# Fitting a nanobody to an IclR-type helix-turn-helix domain

A protein surface that mixes charged groups, aromatic rings and exposed backbone poses a difficult chemical problem. A binder gains by covering the nonpolar parts, but it must compensate every polar group that it separates from water. Here the surface belongs to an HTH iclR-type domain-containing protein from Bacillota, and the binder is a nanobody (VHH) of 126 residues.

Target sequence: MNGEGTKTIVRSVARALDIVYFIANADQAPSFTAIQKETGIPKSSLSNLLKELVYREYIEYDSVHKGYRAGRTLIVLSATIINKKDINHLFSIQKKFTI

Starting nanobody: EVQLVESGGGVVQPGGSLRLSCAASGFNFGLYAMYWYRQAAGIERELIASIAMYGQTNYVDSVKGRFTISRDNSENTMYLQMNSLRAEDTGLYYCARRRFRRSGSDGGDGGVEFYWGQGTLVTVSS

Structure prediction before any mutation:
């Protein structure tokens, strides 16, 4: 618990990134209600966060299945990163779920 | 692989206290809500407490004021502090993390699935 001094947290950015990570790793596209229950974010705040993420295409809403999944922006950015770097190099230095 | 390991169960007299722990691994613990369920003999598992990603908690009425759920994301561990224990609290206590799945044609919440631990037994007897 050493938050003394220099730590700065930008809550809306942290929430948006966590939501994108959560959605991208879900086995099935989570609904609005599922995301709300997982995050505990008030409905109006969550709605605004999801709208922004959808607008920027980081996530997309599947109206047939009533859930959210990773959007085109994530795919394009990932492909750009892979194209600019050796895929073996990227995987050899990347750690999943570093705490 | 997702692993959840409960501990801290035991035998205790009415009015006593126990602290349950759930050690989690195989996923980014801080990015998921966590749940405690219990199962008494002859009854289906029932939700008793939950803690959301950012710490918001919920309890069923029968445990409010007596049980406290908490989490330590740096240790990948969830806790259940149980005070003022009663005979009806006897049962197998499970740690759970929700697994997301769309259900069939009705599209409702009927497709709710969880990863479960093995359970830890709590016995409250005089």

All structures and binding outcomes here are computed, not measured. Numbering runs sequentially along each chain and follows no antibody scheme. Target residues are always labelled as such, and all others belong to the binder. Each step mutates the best design so far, called the reference, and is judged against it.

## CDR1 and CDR2 against the helices

In the starting model, N28, L31 and Y32 of CDR1 cover target D18, Y21 and F22. A33 and the CDR2 residue M53 meet target E38, while F100 of CDR3 lies against target F22, P30 and E38.

Step 1. Y54Q is predicted to weaken binding to the target. Y54, in CDR2, rests against target R15, T39 and I41 and hydrogen-bonds to target D18, whereas the variant cannot be placed with confidence. Glutamine can also form hydrogen bonds, but probably lacks the reach and broad packing surface of the ring. Y54 stays.

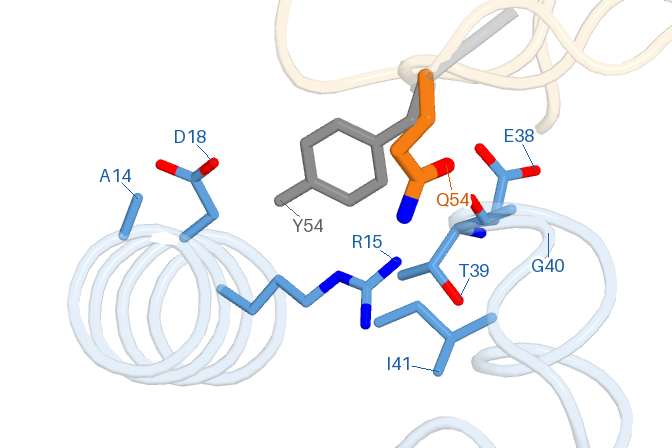
Y54Q laid onto the reference pose, with the old side chain gray, the new one orange, and target residues including R15, D18, T39 and I41 blue. Each close-up shows one of several predicted models, with close polar atoms joined by dashes; the discussion ignores those that don't recur across predictions.

Step 2. The G30R variant shows improved predicted binding. Glycine at this CDR1 position makes no lasting contact, but arginine forms a salt bridge with target D18. The added charge pair plausibly explains the gain, and the variant becomes the reference.

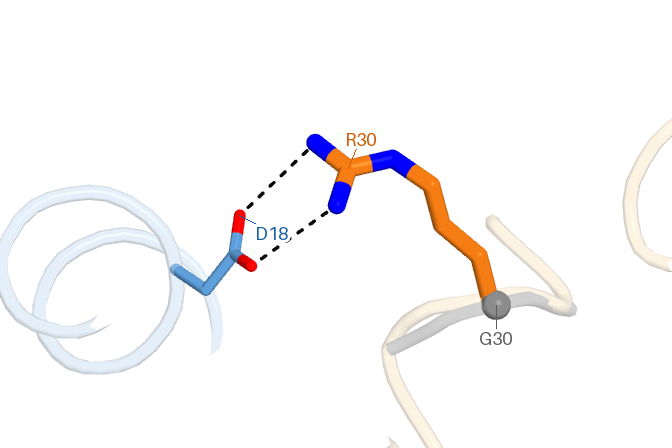
G30R beside target D18.

Step 3. With R30G/Y32N, the binder is expected to bind much less tightly. The mutations remove the bridge to target D18 and the ring that lies on target F22, and no reliable pose remains. The starting design forms an interface with G30, which suggests that losing Y32 adds harm of its own. Neither mutation is kept.

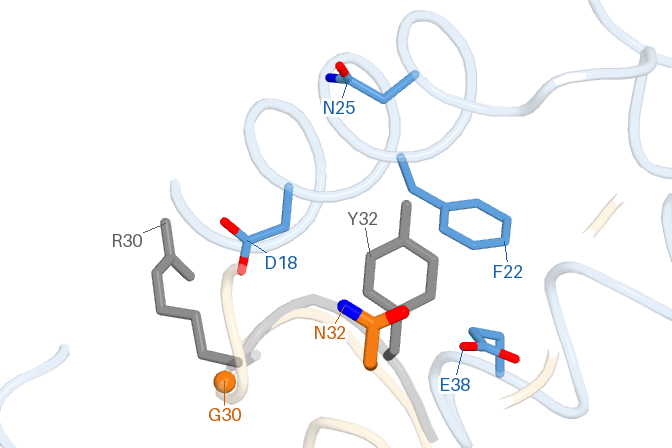
R30G/Y32N with target D18, F22, N25 and E38.

Step 4. For A52E/M53N, the prediction is a large setback. In CDR2, A52 grazes target residues K37 to G40, while M53 packs against target E38 and T39 and shares a backbone hydrogen bond with the former. The variant has no dependable pose and is set aside. A carboxylate near target E38 could be repelled, and asparagine may pack less well than methionine, but these effects cannot be separated.

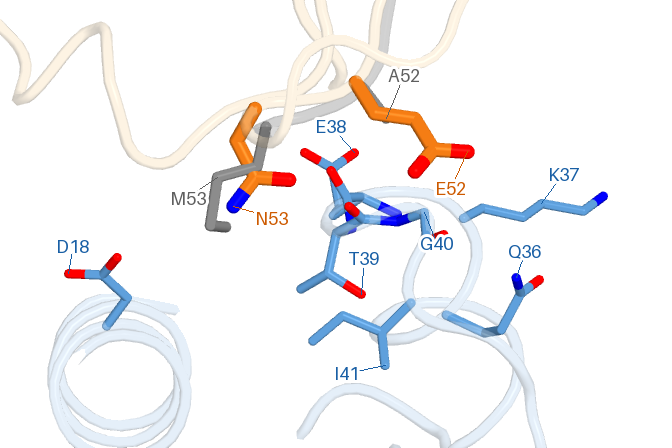
A52E/M53N laid onto the reference pose, near target K37, E38, T39 and G40.

## CDR3 and its neighbours around the acidic residues

Step 5. R101Y leaves predicted binding essentially unchanged. Either side chain at this CDR3 position only brushes target D27 and Q28. The neighbouring R102 gains contact with target D27 without evident benefit, so the reference stands.

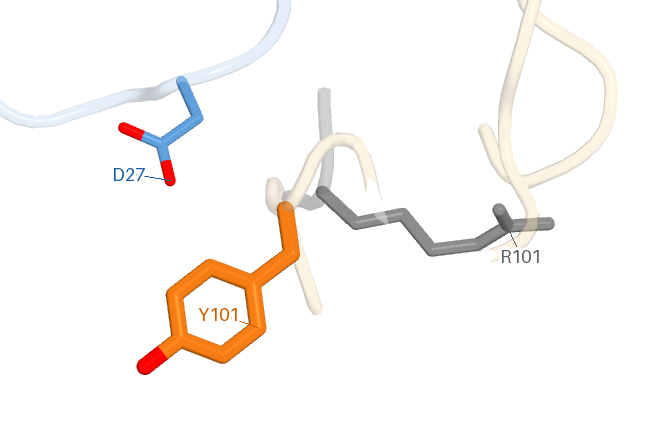
R101Y beside target D27.

Step 6. The M53Q/R98E variant shows greatly reduced binding in the prediction. It replaces the methionine on target E38 and T39 and reverses a CDR3 charge at the fringe of target A34 and E38. No convincing complex emerges. Poorer packing and repulsion between glutamates are both possible causes, and the pair is dropped.

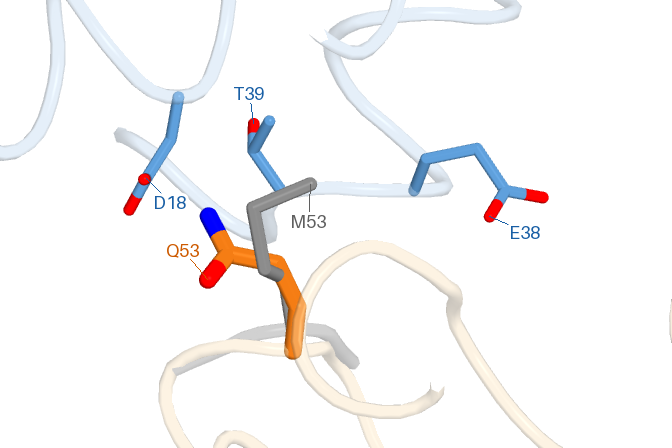
M53Q laid onto the reference pose, with target D18, E38 and T39.

Step 7. With R30Y/M53H, the binder is expected to bind far less tightly. Tyrosine cannot reproduce the salt bridge to target D18, and a rigid histidine may fit target E38 and T39 less well than flexible methionine. The variant's placement is uncertain, and neither mutation can be singled out. The reference is retained.

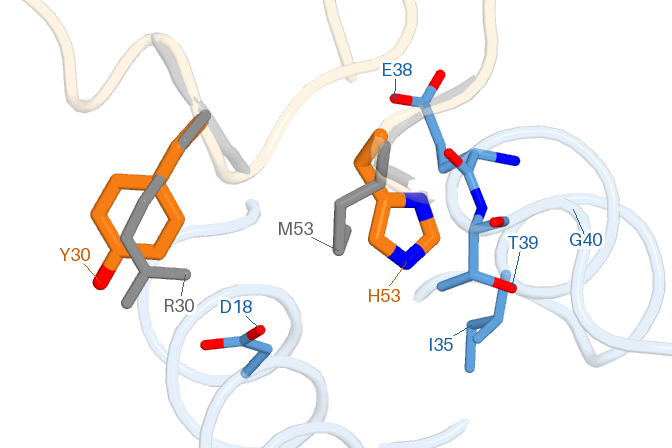
R30Y/M53H laid onto the reference pose, near target D18, E38 and T39.

Step 8. For R30K, the computed result is a large setback. Lysine preserves the charge facing target D18, yet the variant finds no reliable pose. Arginine's longer reach and planar, hydrogen-bonding tip may matter. Loss of the bridge does not fully explain the drop, however, since even glycine permits an interface. R30 stays.

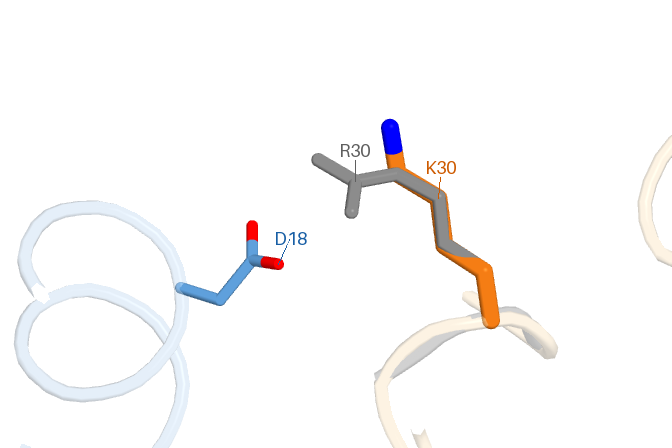
R30K beside target D18.

Step 9. Y32F/R98Q is predicted to weaken binding sharply. Position 32, which lies on target F22, loses only its hydroxyl, and position 98, in marginal contact with target A34 and E38, loses its charge. Modest as this looks, the variant cannot be confidently positioned and is discarded. The hydroxyl, the charge or both may matter more than the contacts suggest.

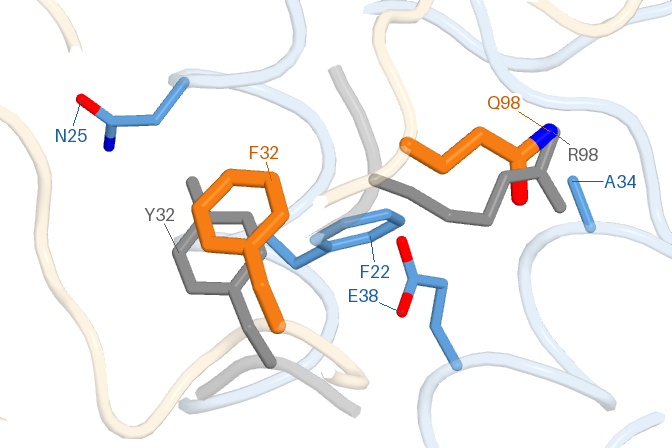
Y32F/R98Q with target F22, N25, A34 and E38.

## Between the target's loop and helices

Step 10. The R101N variant shows improved predicted binding. Asparagine, like arginine, only skims target D27 and Q28, so the contacts do not explain the gain. N101 joins R30 in the reference.

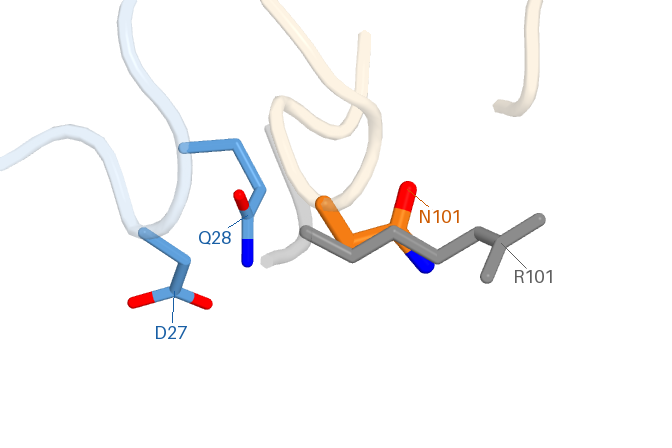
R101N with target D27 and Q28.

Step 11. With F100Y, the binder is expected to bind about as tightly. F100 contacts target F22, A26 and E38 and makes backbone hydrogen bonds with target D27 and Q28. Tyrosine gives up those bonds, lies against target F22, A34 and E38, and hydrogen-bonds to that glutamate. Gains and losses appear to cancel, and the reference keeps F100.

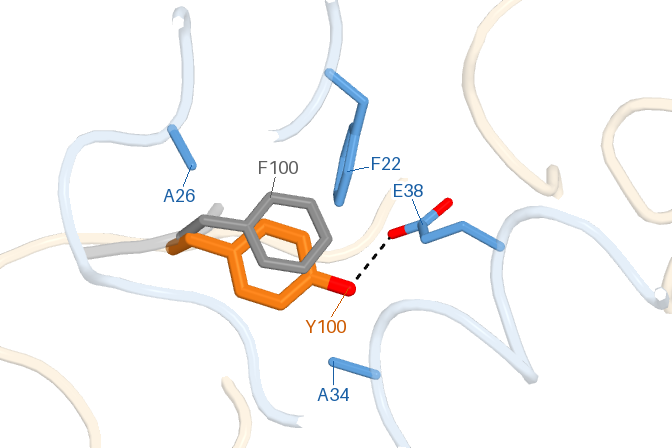
F100Y with target F22, A26, A34 and E38.

Step 12. For Y35R/N101I, the prediction is an improvement. Y35, in CDR1, hardly reaches target E38, whereas arginine forms a salt bridge with it. Position 101 remains at the edge of target D27 and Q28. The bridge is an attractive explanation, but step 10 shows that position 101 can matter without a visible change in contacts. Both mutations enter the reference.

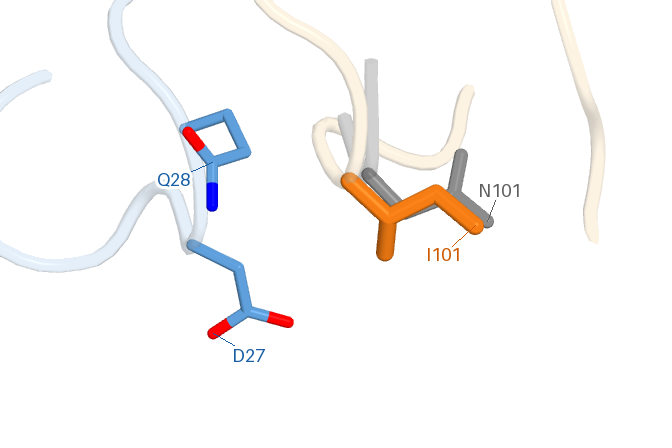
N101I with target D27 and Q28.

Step 13. F100Y, made in this new background, is predicted to weaken binding. Tyrosine again trades target A26 for target A34 and hydrogen-bonds to target E38, this time keeping the backbone bonds to target D27 and Q28. However, S103 loses its hydrogen bond to target Q28, which may account for the cost. The reference is unchanged.

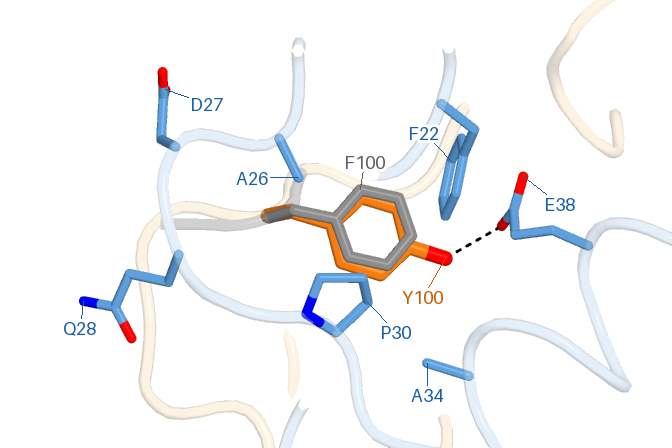
F100Y with target F22, A26, D27, Q28, P30, A34 and E38.

Step 14. The N28I/F100Y variant shows improved binding in the prediction and becomes the reference. I28 contacts target Y21, as asparagine does. Y100 lies against target A34 and E38 and hydrogen-bonds to the latter, giving up target F22 and the loop. S103 gains hydrogen bonds to target Q28 and A29, although R35 loses its salt bridge and R98 approaches the like charge of target K37.

Only N28I distinguishes this variant from step 13, so it earns the credit when Y100 is present. A nonpolar side chain probably suits the ring of target Y21 better than an amide does.

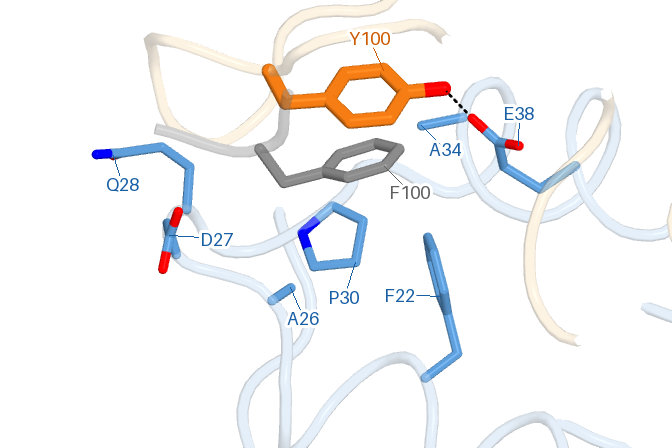
F100Y among target F22, Q28, P30, A34 and E38.

## CDR3 along the target's loop

Step 15. With I28T/D106W, the binder is expected to bind much less tightly. The smaller threonine scarcely reaches target Y21, and tryptophan fails to hold the contact that D106 makes with target T33. The binder shifts, and S103 loses bonds to target Q28 and A29. R35 regains its bridge to target E38 and Y100 meets target F22 and Q28, apparently without making up the loss. Either mutation could be responsible, and neither is kept.

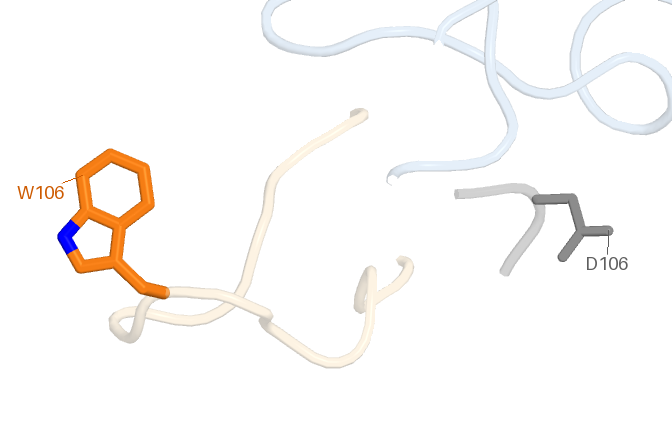
D106W with the old binder laid onto the new pose, and no target residue near enough to draw.

Step 16. For G104F, the computed result is a large setback. The backbone of G104 hydrogen-bonds to that of target A29, whereas phenylalanine makes no stable contact. S103 also loses its hydrogen bonds to target Q28 and A29, though Y100 gains contact with target F22. Glycine probably allows a close approach or backbone shape that a bulky residue prevents, and it is retained.

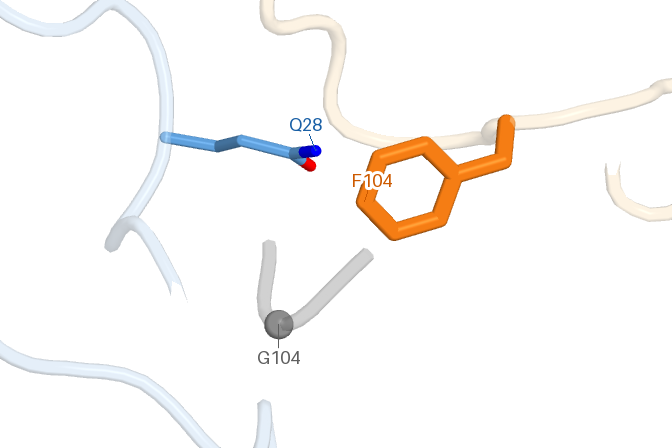
G104F near target Q28, with the old binder laid onto the new pose.

Step 17. Y100K/S103T is predicted to weaken binding greatly. Lysine abandons target A34 and E38 and only grazes target D27. Threonine stays against the loop, but exchanges serine's hydrogen bonds to target Q28 and A29 for one to the backbone of target H65. The pose shifts, and G104 loses its bond to target A29. I101 settles on target F22 and P30, R35 bridges to target E38, and R98 moves away from target K37, yet these changes evidently do not compensate. The two mutations cannot be judged separately, and both are dropped.

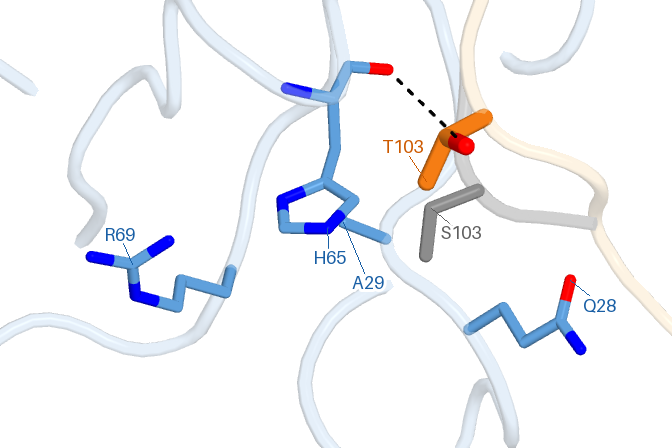
S103T with target Q28, A29, H65 and R69.

Step 18. The M53S/G104Q variant shows greatly reduced predicted binding. Both original residues pair with the target's backbone, M53 at target E38 and G104 at target A29, and the variant has no trustworthy pose. Serine offers less packing surface and glutamine may crowd the loop, but their shares of the loss are unknown. The reference stands.

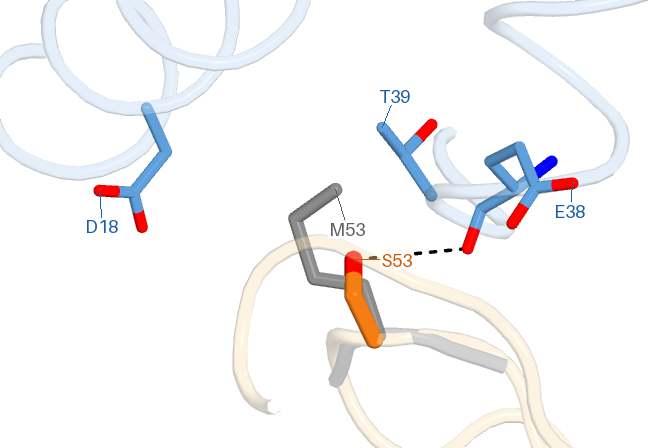
M53S with target D18, E38 and T39.

## The whole interface

The best design of the series is that of step 14, which differs from the start by N28I/G30R/Y35R/F100Y/R101I. It is predicted to bind far better than the starting nanobody, and its interface is modelled with confidence.

Final nanobody: EVQLVESGGGVVQPGGSLRLSCAASGFIFRLYAMRWYRQAAGIERELIASIAMYGQTNYVDSVKGRFTISRDNSENTMYLQMNSLRAEDTGLYYCARRRYIRSGSDGGDGGVEFYWGQGTLVTVSS

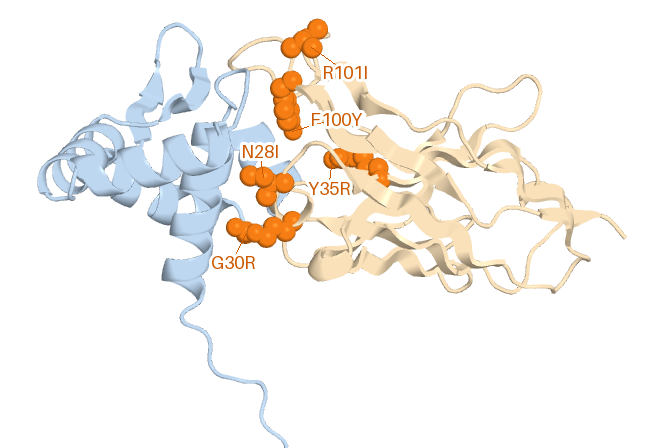
The final complex, with the target pale blue, the binder pale orange, and side chains that differ from the start as orange spheres.

On the helices, the predictions favor a nonpolar I28 against target Y21, and both arginine at 30 and tyrosine at 54 to engage target D18. L31 and Y32 cover the aromatic patch around target F22, while A33 and M53 hold target E38 through backbone bonds and packing. Every replacement of M53 fares badly, though always alongside another mutation.

In CDR3, the favored design has small residues, S103, G104 and S105, which hydrogen-bond along target Q28, A29 and S31, with D106 resting on target T33. An aromatic ring suits position 100, where the merit of tyrosine depends on the surrounding sequence. Position 101 accepts varied side chains, and I101 is favored together with R35, whose salt bridge is absent from the final model.

The predictions argue against lysine at 30, glutamine at 54 and bulk at 104. Paired mutations also counsel caution with polar replacements at 53, new acidic groups near target E38, and changes to Y32, R98, S103 or D106.